An arginine on a surface loop stands out at this site, its positive charge set beside a strand and a patch of hydrophobic side chains. It belongs to the target, a LytTR family DNA-binding domain-containing protein from Erythrobacteraceae, and the binder is a nanobody. Every structure here is a prediction, and every outcome is computed from those structures rather than measured.

Target sequence: MSPVRGDDTVRPKAAKLIYRLRTAIGSDLIALEMEDHYVRAHTVLGSELVLMRMRDAVAELDSLEGEQVHRSWWVARDSVTGVKRDGRNVRLQLEGGLEAPVARARLAELKQAGWL

Starting nanobody: DVQLVESGGGSVQAGGSLRLSCAASGRTSSLGIVAWFRQAPGKEREFVVAIWFDDGSTSYADSVKGRFTISVDNAKDTVYLQMNSLKPEDTAVYYCAAESYYYILLSGIEYWGLGTQVTVSS

In silico complex, binder last:
């Protein structure tokens, strides 16, 4: 086992997490939520726990349209059903009854990208 | 394919130390992550520590920080877990797990050992 693999050409392909989720919870991803040391992958059919760094989760999903809207949340674009605003506290409403907080530092960028 | 074999478990009194080994064989250069999990009787499997091989970063469960240390011996394809200041709540079967990805999907772990028992008596 070697940490000398510093070359991105050996990085696992992004789509493989989606294929592996398919059997239990389908591949219609809503969001990834950080839970302690795990990432919970939410789909319309359920959720699964994955041990991963959030930055790796973003890289795994670069073929999907989505944004890391909070340090603990990545959200698929197509899963957003609404936006709740309470002053500067913004939350995205998602499929399946989920809500994701939007980090205040991300508000300007996400407005420019059409998320808000 | 990769095979993982845990060893180094045993019984120890509280305050003692153990070093677990996870020896890997096969196509070990393809591994992206190795992690230790543990499971006590009647409890869910829980994360202990992980090491990512792209940059050597580590993550420890809060319950073991400062007491446990993960390390790698590339020449022997072995990952070690040094466990110091052991407590009775550390009693569990310890499993090493590995994936060729930079993540571990808990419902379908790619490579997984049979486990080694650690028992800490008060």
């Amino acid at each position: 086992m070697s940490p000398v693999r510093g070359d991105d050409t050996v990085r696992p392909k992004a789509a493989k997490l989606i294929y592996r989720l398919r059997t239990a919870i389908g591949s219609d991803l809503i969001a990834l939520e950080m839970e302690d040391h795990y990432v919970r992958a939410h789909t319309v059919l359920g959720s699964e726990l994955v041990l991963m760094r959030m930055r790796d989760a973003v890289a795994e999903l670069d073929s999907l349209e989505g944004e890391q809207v909070h340090r603990s949340w990545w959200v698929a674009r197509d899963s957003v059903t609404g936006v709740k605003r309470d002053g500067r506290n913004v939350r995205l409403q998602l499929e399946g009854g989920l809500e994701a907080p939007v980090a205040r530092a991300r508000l300007a960028e996400l407005k420019q990208a059409g998320w808000l | 394919d990769v095979q993982l074999v845990e060893s180094g478990g045993g019984s120890v009194q509280a305050g003692g130390s153990l070093r677990l080994s996870c020896a890997a064989s096969g196509r070990t250069s393809s591994l992206g992550i190795v992690a230790w999990f543990r499971q006590a009787p009647g409890k869910e499997r829980e994360f202990v520590v992980a090491i990512w091989f792209d940059d050597g970063s580590t993550s420890y469960a809060d319950s073991v920080k400062g007491r446990f240390t993960i390390s790698v011996d590339n020449a022997k394809d072995t990952v070690y877990l040094q466990m110091n200041s052991l407590k009775p709540e550390d009693t569990a079967v310890y499993y090493c797990a590995a994936e060729s990805y930079y993540y571990i999907l808990l419902s379908g772990i790619e490579y997984w050992g049979l486990g080694t028992q650690v028992t800490v008596s008060s």

Numbering runs sequentially along each chain and follows no antibody scheme. The loop arginine is target R53. Each round makes one or more swaps in the nanobody and compares the variant with the incumbent, the best design so far.

## Round 1: framework edge and CDR3

What does S59→T/G108→P do, given that S59 hydrogen-bonds to target H37 and the G108 backbone to target R20?

Result: Predicted affinity is far lower, and the starting design stays. The variant finds no reliable binding position. Proline may strain CDR3, or threonine's extra methyl may crowd H37, but the two effects cannot be separated.

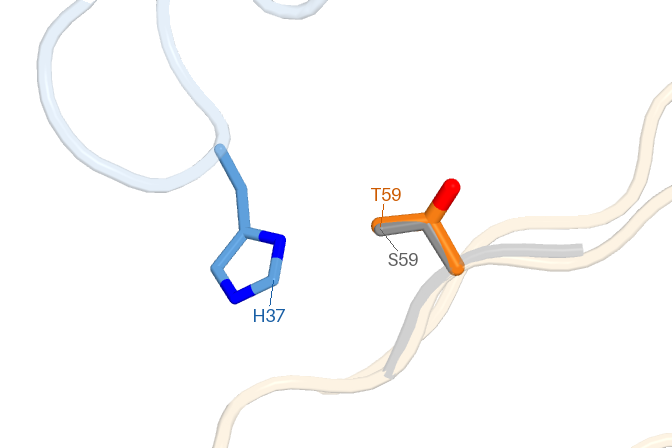
S59→T near target H37, laid onto the earlier pose, with the old side chain gray, the new one orange and target residues blue. Dashes in these pictures mark polar contacts in a single prediction; the description keeps to bonds found in a majority of the models.

## Round 2: two CDR3 serines

Binder S100 only grazes target P12, while S107 hydrogen-bonds to target E48. How does S100→W/S107→R fare?

Result: The pair is predicted to be neutral and is not kept. W100 lies against target R11 and P12 and makes a backbone hydrogen bond to K13, while R107 forms a salt bridge with E48. These contacts may be too exposed to add much.

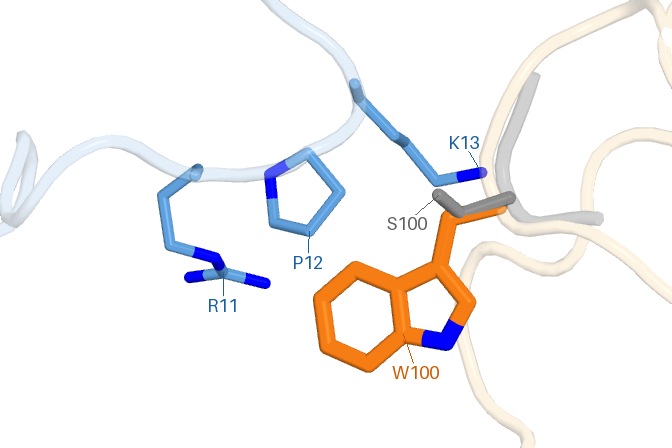
S100→W with target R11, P12 and K13.

## Round 3: two aromatic rings

What follows from W52→H/Y101→D, when W52 in CDR2 rests on target M52 and R53, and Y101 in CDR3 on target R20?

Result: This is predicted to be strongly deleterious, so the incumbent stands. The nanobody shifts, H52 touches only R53, and D101 pairs with target K16. The smaller ring at 52 or the new charge at 101 could be responsible.

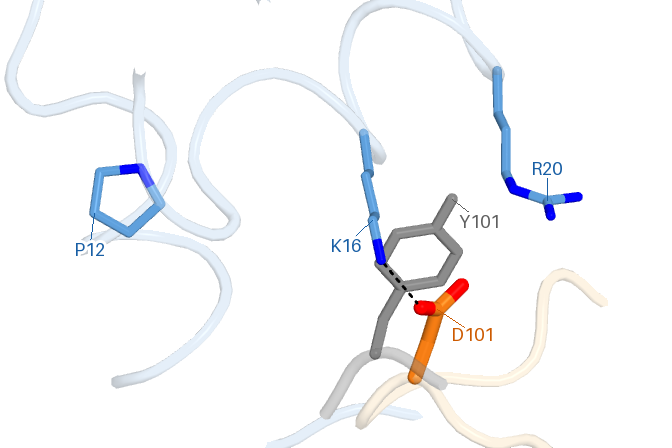
Y101→D with target P12, K16 and R20.

## Round 4: along CDR3

Y101 leans on target R20, and I104 both packs against target L51 and hydrogen-bonds to it, backbone to backbone. What about Y101→P/I104→M?

Result: Predicted affinity is about the same, and neither swap is adopted. M104 keeps both interactions, P101 hardly reaches R20, and binder F37 loses target Y38. The ring at 101 seems dispensable.

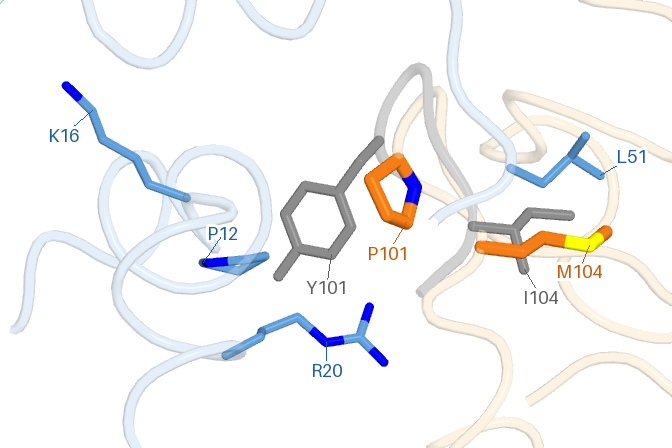
Y101→P/I104→M with target P12, K16, R20 and L51.

## Round 5: positions 100 and 106

How does the complex respond to S100→D/L106→Y? S100 brushes target P12, while L106 contacts target Y38 and L49 and pairs with the L49 backbone.

Result: Predicted affinity falls sharply, and the variant is dropped. No dependable pose emerges, so there are no contacts to show whether the added charge or the added bulk is at fault.

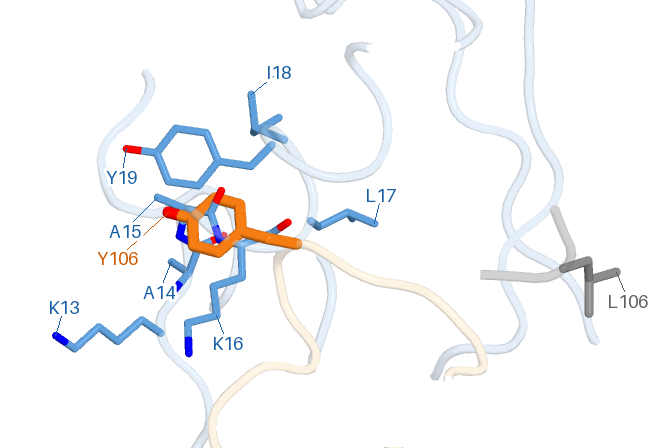
L106→Y, laid onto the earlier pose, with target residues K13 through Y19.

## Round 6: two aliphatic residues

Binder L105 sits against target R20, and I109 has no lasting contact. Does L105→I/I109→V make a difference?

Result: The pair is predicted to be beneficial, and this variant becomes the incumbent. I105 touches target L17, E48 and V50 as well as R20. Elsewhere, S100 gains target K13 and F37 loses Y38. Isoleucine's branching plausibly fits better between helix and strand, though V109 may contribute indirectly.

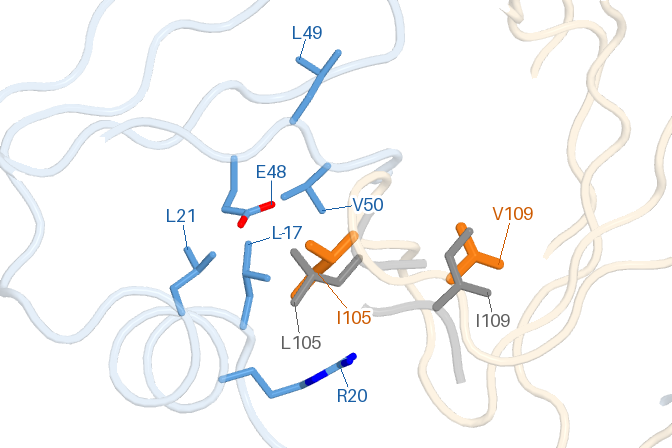
L105→I/I109→V with target L17, R20, L21, E48, L49 and V50.

## Round 7: positions 102 and 105

What happens with Y102→R/I105→Q, where Y102 rests on target P12 and I105 on target L17, R20, E48 and V50?

Result: Predicted affinity is lower, and both swaps are discarded. Q105 hydrogen-bonds to E48 but gives up the other packing, and L106 loses its backbone bond to target L49. R102 forms a salt bridge with target D56 while coming close to the positive R53. Lost hydrophobic contact and charge repulsion are both plausible costs.

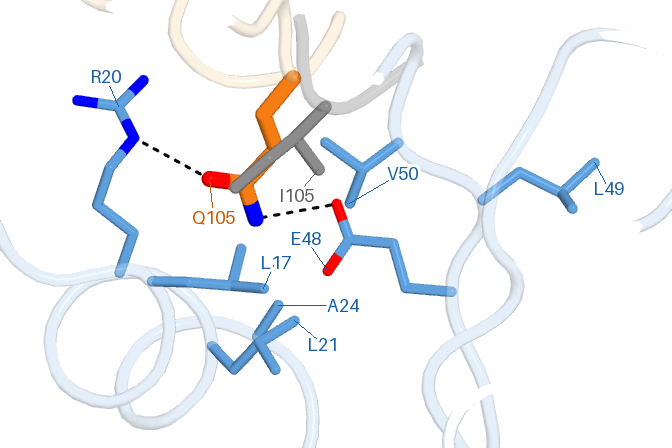
I105→Q with target L17, R20, L21, E48 and V50.

## Round 8: facing the arginines

S57 in CDR2 hydrogen-bonds to target R53, and E99 in CDR3 now only skims target R20. What does S57→E/E99→D bring?

Result: Predicted affinity is higher, and both swaps carry forward. The pose shifts, with E57 forming salt bridges to target R53 and R55, and D99 to R20. Binder F37 gains target L51, and Y101 trades K13 for K16. Charge pairing or the new seating may explain the gain, which cannot be assigned to either swap.

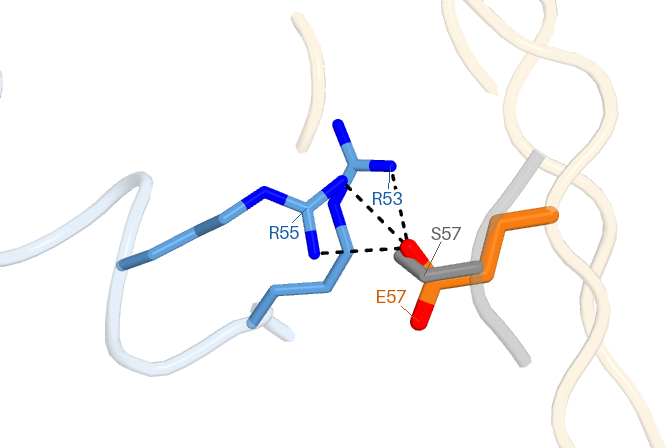
S57→E with target R53 and R55.

## Round 9: the CDR3 glycine

In this incumbent, G108 has no steady contact with the target. How does G108→N compare?

Result: The swap is predicted to be neutral and is left out. N108 makes no lasting contact either, which suggests that this position does not strictly need glycine.

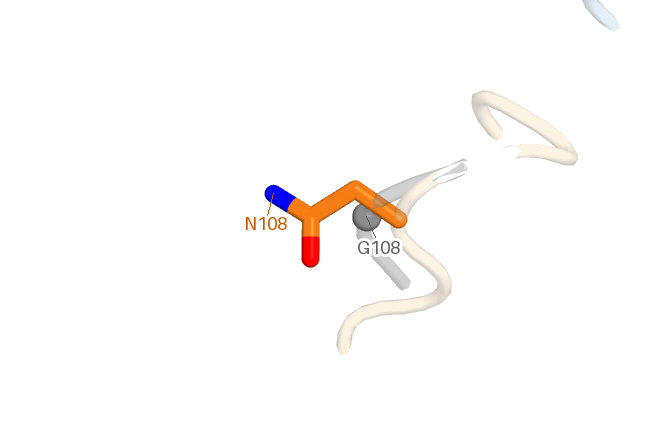
G108→N, with no target residue near enough to be drawn.

## Round 10: the CDR1 glycine

G32 also makes no consistent contact with the target. What is the effect of G32→D?

Result: It is predicted to be deleterious, so glycine stays. D32 finds no partner, and although binder W52 picks up target M52, the contacts do not explain the decline. CDR1 may depend on glycine's small size or flexibility.

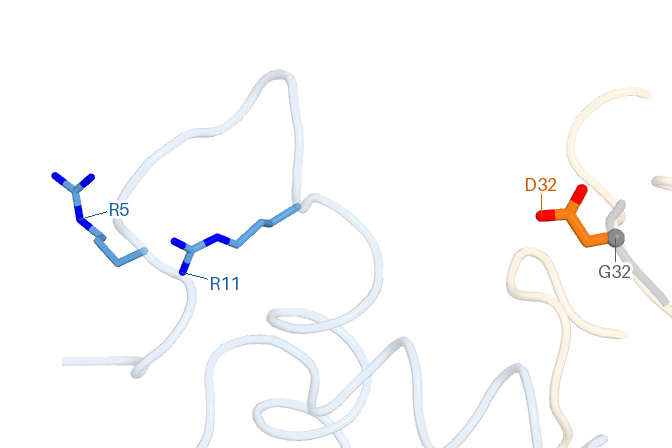
G32→D with target R5 and R11.

## Round 11: two leucines

What comes of L31→P/L106→Y? L31 in CDR1 has no stable contact now, while L106 packs against target Y38 and L49 and bonds to the L49 backbone.

Result: Predicted affinity is lower, and the incumbent holds. Y106 preserves the leucine's contacts and P31 adds none, so the cause is unclear. Tyrosine at 106 has now appeared in two losing pairs, which casts suspicion on it without isolating it.

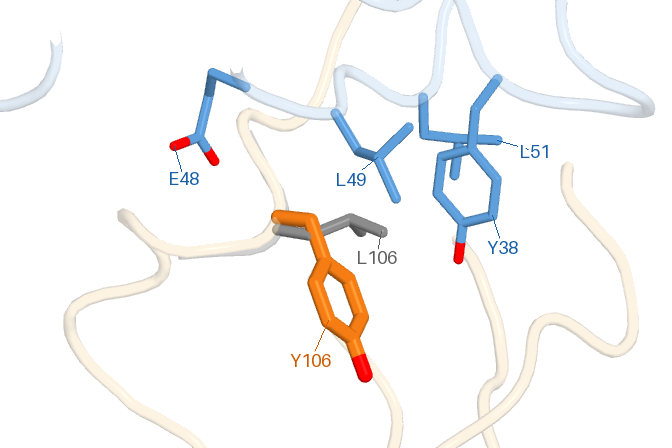
L106→Y with target Y38, E48, L49 and L51.

## Round 12: a charge reversal

Binder E57 forms salt bridges with target R53 and R55. How does E57→R affect the interface?

Result: The reversal is predicted to be neutral, and E57 is retained. R57 lies against R53 despite their like charges and pairs with target D56, while binder W52 and D54 lose hold of R53. This mixed-charge patch apparently accommodates either sign, so the E57 salt bridges look replaceable.

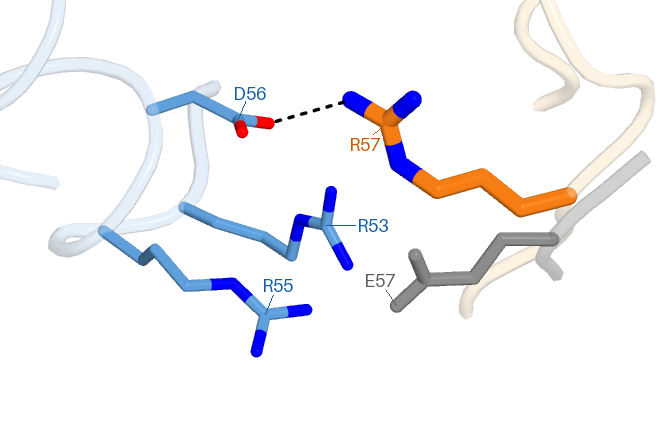
E57→R with target R53, R55 and D56.

## Round 13: close relatives

With E57 paired to target R53 and R55, and I104 holding target L51 by side chain and backbone, what does E57→D/I104→L do?

Result: Predicted affinity drops, and neither swap survives. Both new residues keep the same partners, but binder F37 loses L51. A subtle change in fit around L51 is one possible cause, and the shorter acid is another.

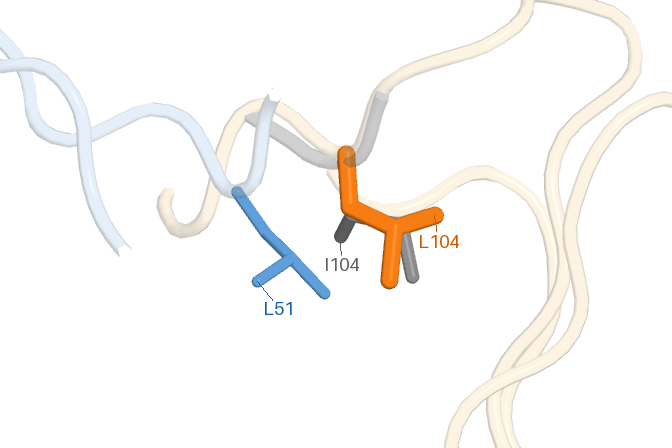
I104→L with target L51.

## Round 14: position 102

Y102 now makes only glancing contact with target L51, R53 and D56. What does Y102→N change?

Result: This swap is predicted to be beneficial and gives a new incumbent. N102 hydrogen-bonds to D56. A compact, uncharged amide probably suits this spot because it can engage the acid without repelling R53.

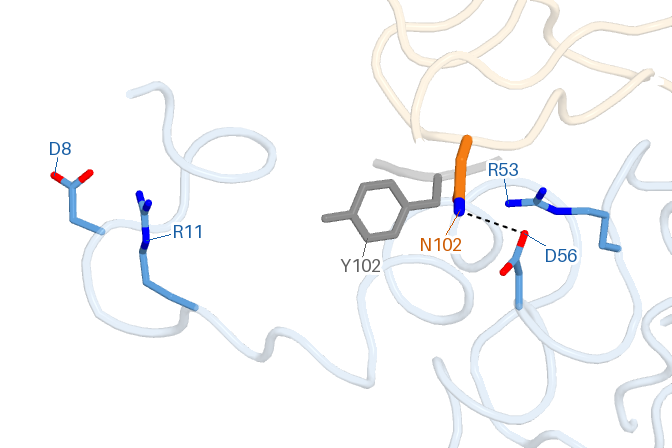
Y102→N with target D8, R11, R53 and D56.

## Round 15: neighbours in CDR3

How does N102→R/Y103→L fare, when N102 bonds to target D56 and Y103 spans target L17, R20, V50 and M52?

Result: The pair is predicted to be deleterious and is set aside. R102 again makes a salt bridge with D56 at the price of approaching R53. L103 keeps the hydrophobic partners but loses R20. Either change could account for the drop.

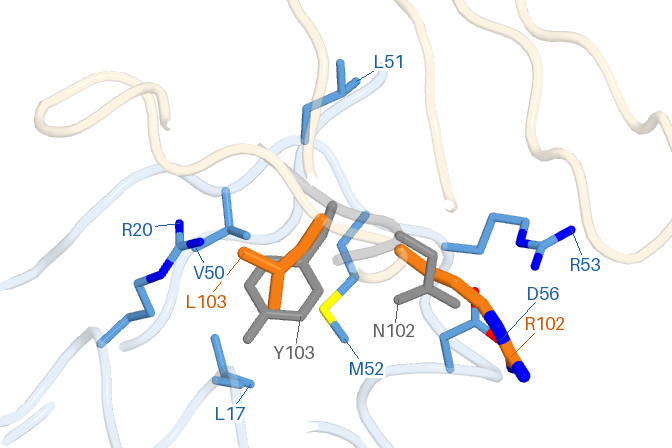
N102→R/Y103→L with target L17, R20, V50, M52, R53 and D56.

## Round 16: two polar side chains

D54 in CDR2 pairs with target R53 but sits near the like-charged target D56, and S107 hydrogen-bonds to target E48. What about D54→V/S107→G?

Result: Predicted affinity is essentially unchanged, and the incumbent remains. V54 scarcely meets R53, and G107 bonds to E48 through its backbone. Losing an attraction and a repulsion together may roughly cancel out.

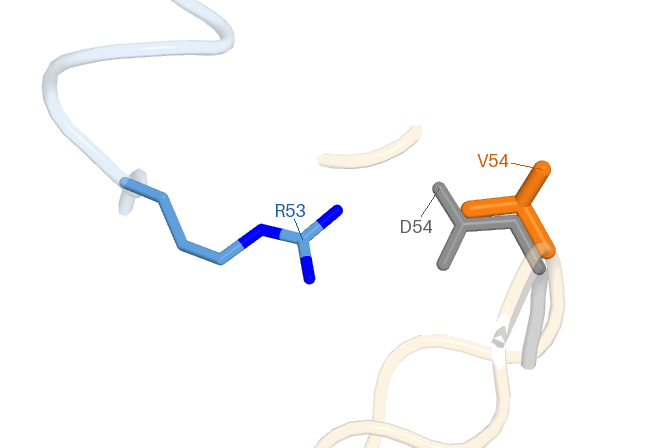
D54→V with target R53.

## Round 17: positions 57 and 104

What does E57→D/I104→W do to the E57 salt bridges with target R53 and R55, and to the grip of I104 on target L51?

Result: Predicted affinity is much lower, so the pair is rejected. Those contacts persist, but the pose shifts and binder I105 loses target V50 while gaining E48. The same D57 came with a smaller loss in round 13, suggesting that tryptophan is too bulky here.

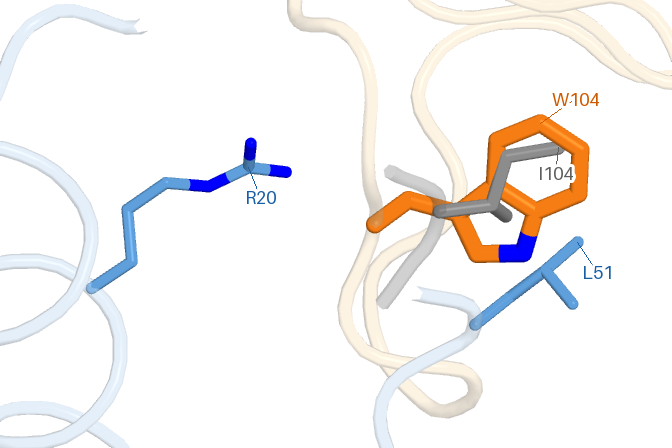
I104→W with target R20 and L51, the old binder laid onto the new pose.

## Round 18: position 106

L106 lies on target Y38 and L49 and shares a backbone hydrogen bond with L49. How does L106→R compare?

Result: The swap is predicted to be neutral, and leucine is kept. R106 maintains all these contacts. Its long aliphatic stem can probably stand in for leucine, and the backbone bond needs no particular side chain.

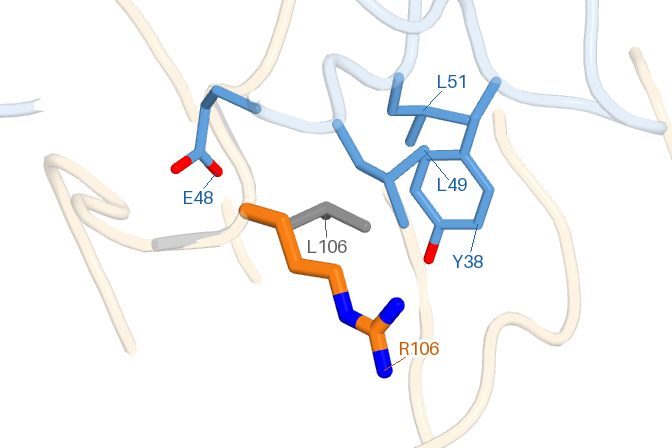
L106→R with target Y38, E48, L49 and L51.

## Round 19: positions 59 and 103

S59 hydrogen-bonds to target H37, and Y103 covers target L17, R20, V50 and M52. What results from S59→G/Y103→V?

Result: The pair is predicted to be severely deleterious and is not carried forward. G59 loses H37, V103 reaches only V50 and M52, and the nanobody shifts. Both losses probably loosen its seating, in unknown proportions.

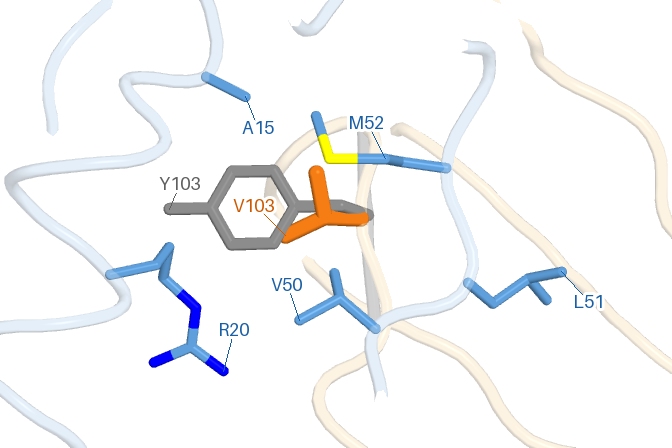
Y103→V with target R20, V50, L51 and M52, the old binder laid onto the new pose.

## What the target wants

The best design is the incumbent from round 14, carrying S57→E/E99→D/Y102→N/L105→I/I109→V. Its predicted affinity is far higher than that of the start, and its interface is modelled with confidence.

Final nanobody: DVQLVESGGGSVQAGGSLRLSCAASGRTSSLGIVAWFRQAPGKEREFVVAIWFDDGETSYADSVKGRFTISVDNAKDTVYLQMNSLKPEDTAVYYCAADSYNYIILSGVEYWGLGTQVTVSS

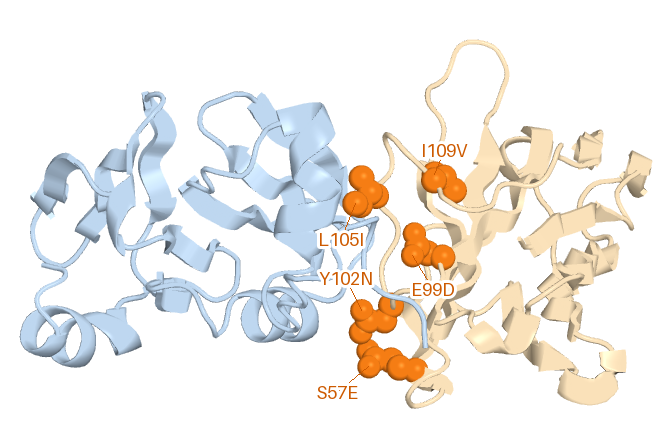
The whole final complex, with the target pale blue, the binder pale orange and side chains that differ from the start as orange spheres.

The predictions favor a CDR3 that runs along the target's strand, with binder positions 104 and 106 making backbone hydrogen bonds to L51 and L49. They favor a large ring at 103 over target L17, R20, V50 and M52, and isoleucine at 105 against R20, L21 and V50. Position 104 suits isoleucine and tolerates methionine, while 106 accepts leucine or arginine. Binder I33, F37 and F47 complete the packing around target L51, with the phenylalanines also covering Y38.

Around this core, the favored design places D99 by target R20, a small neutral amide at 102 by D56, and S59 by H37. Binder W52 and the acids at 54, 55 and 57 surround target R53, although the charges at 54 and 57 appear negotiable.

The predictions argue against aspartate at 32. Other cautions come only from paired swaps: shrinking W52 or Y103, replacing S59, and introducing aspartate at 100 or 101, arginine at 102, leucine or tryptophan at 104, glutamine at 105, tyrosine at 106, or proline at 31 or 108. An added salt bridge alone is no assurance of higher predicted affinity on this surface.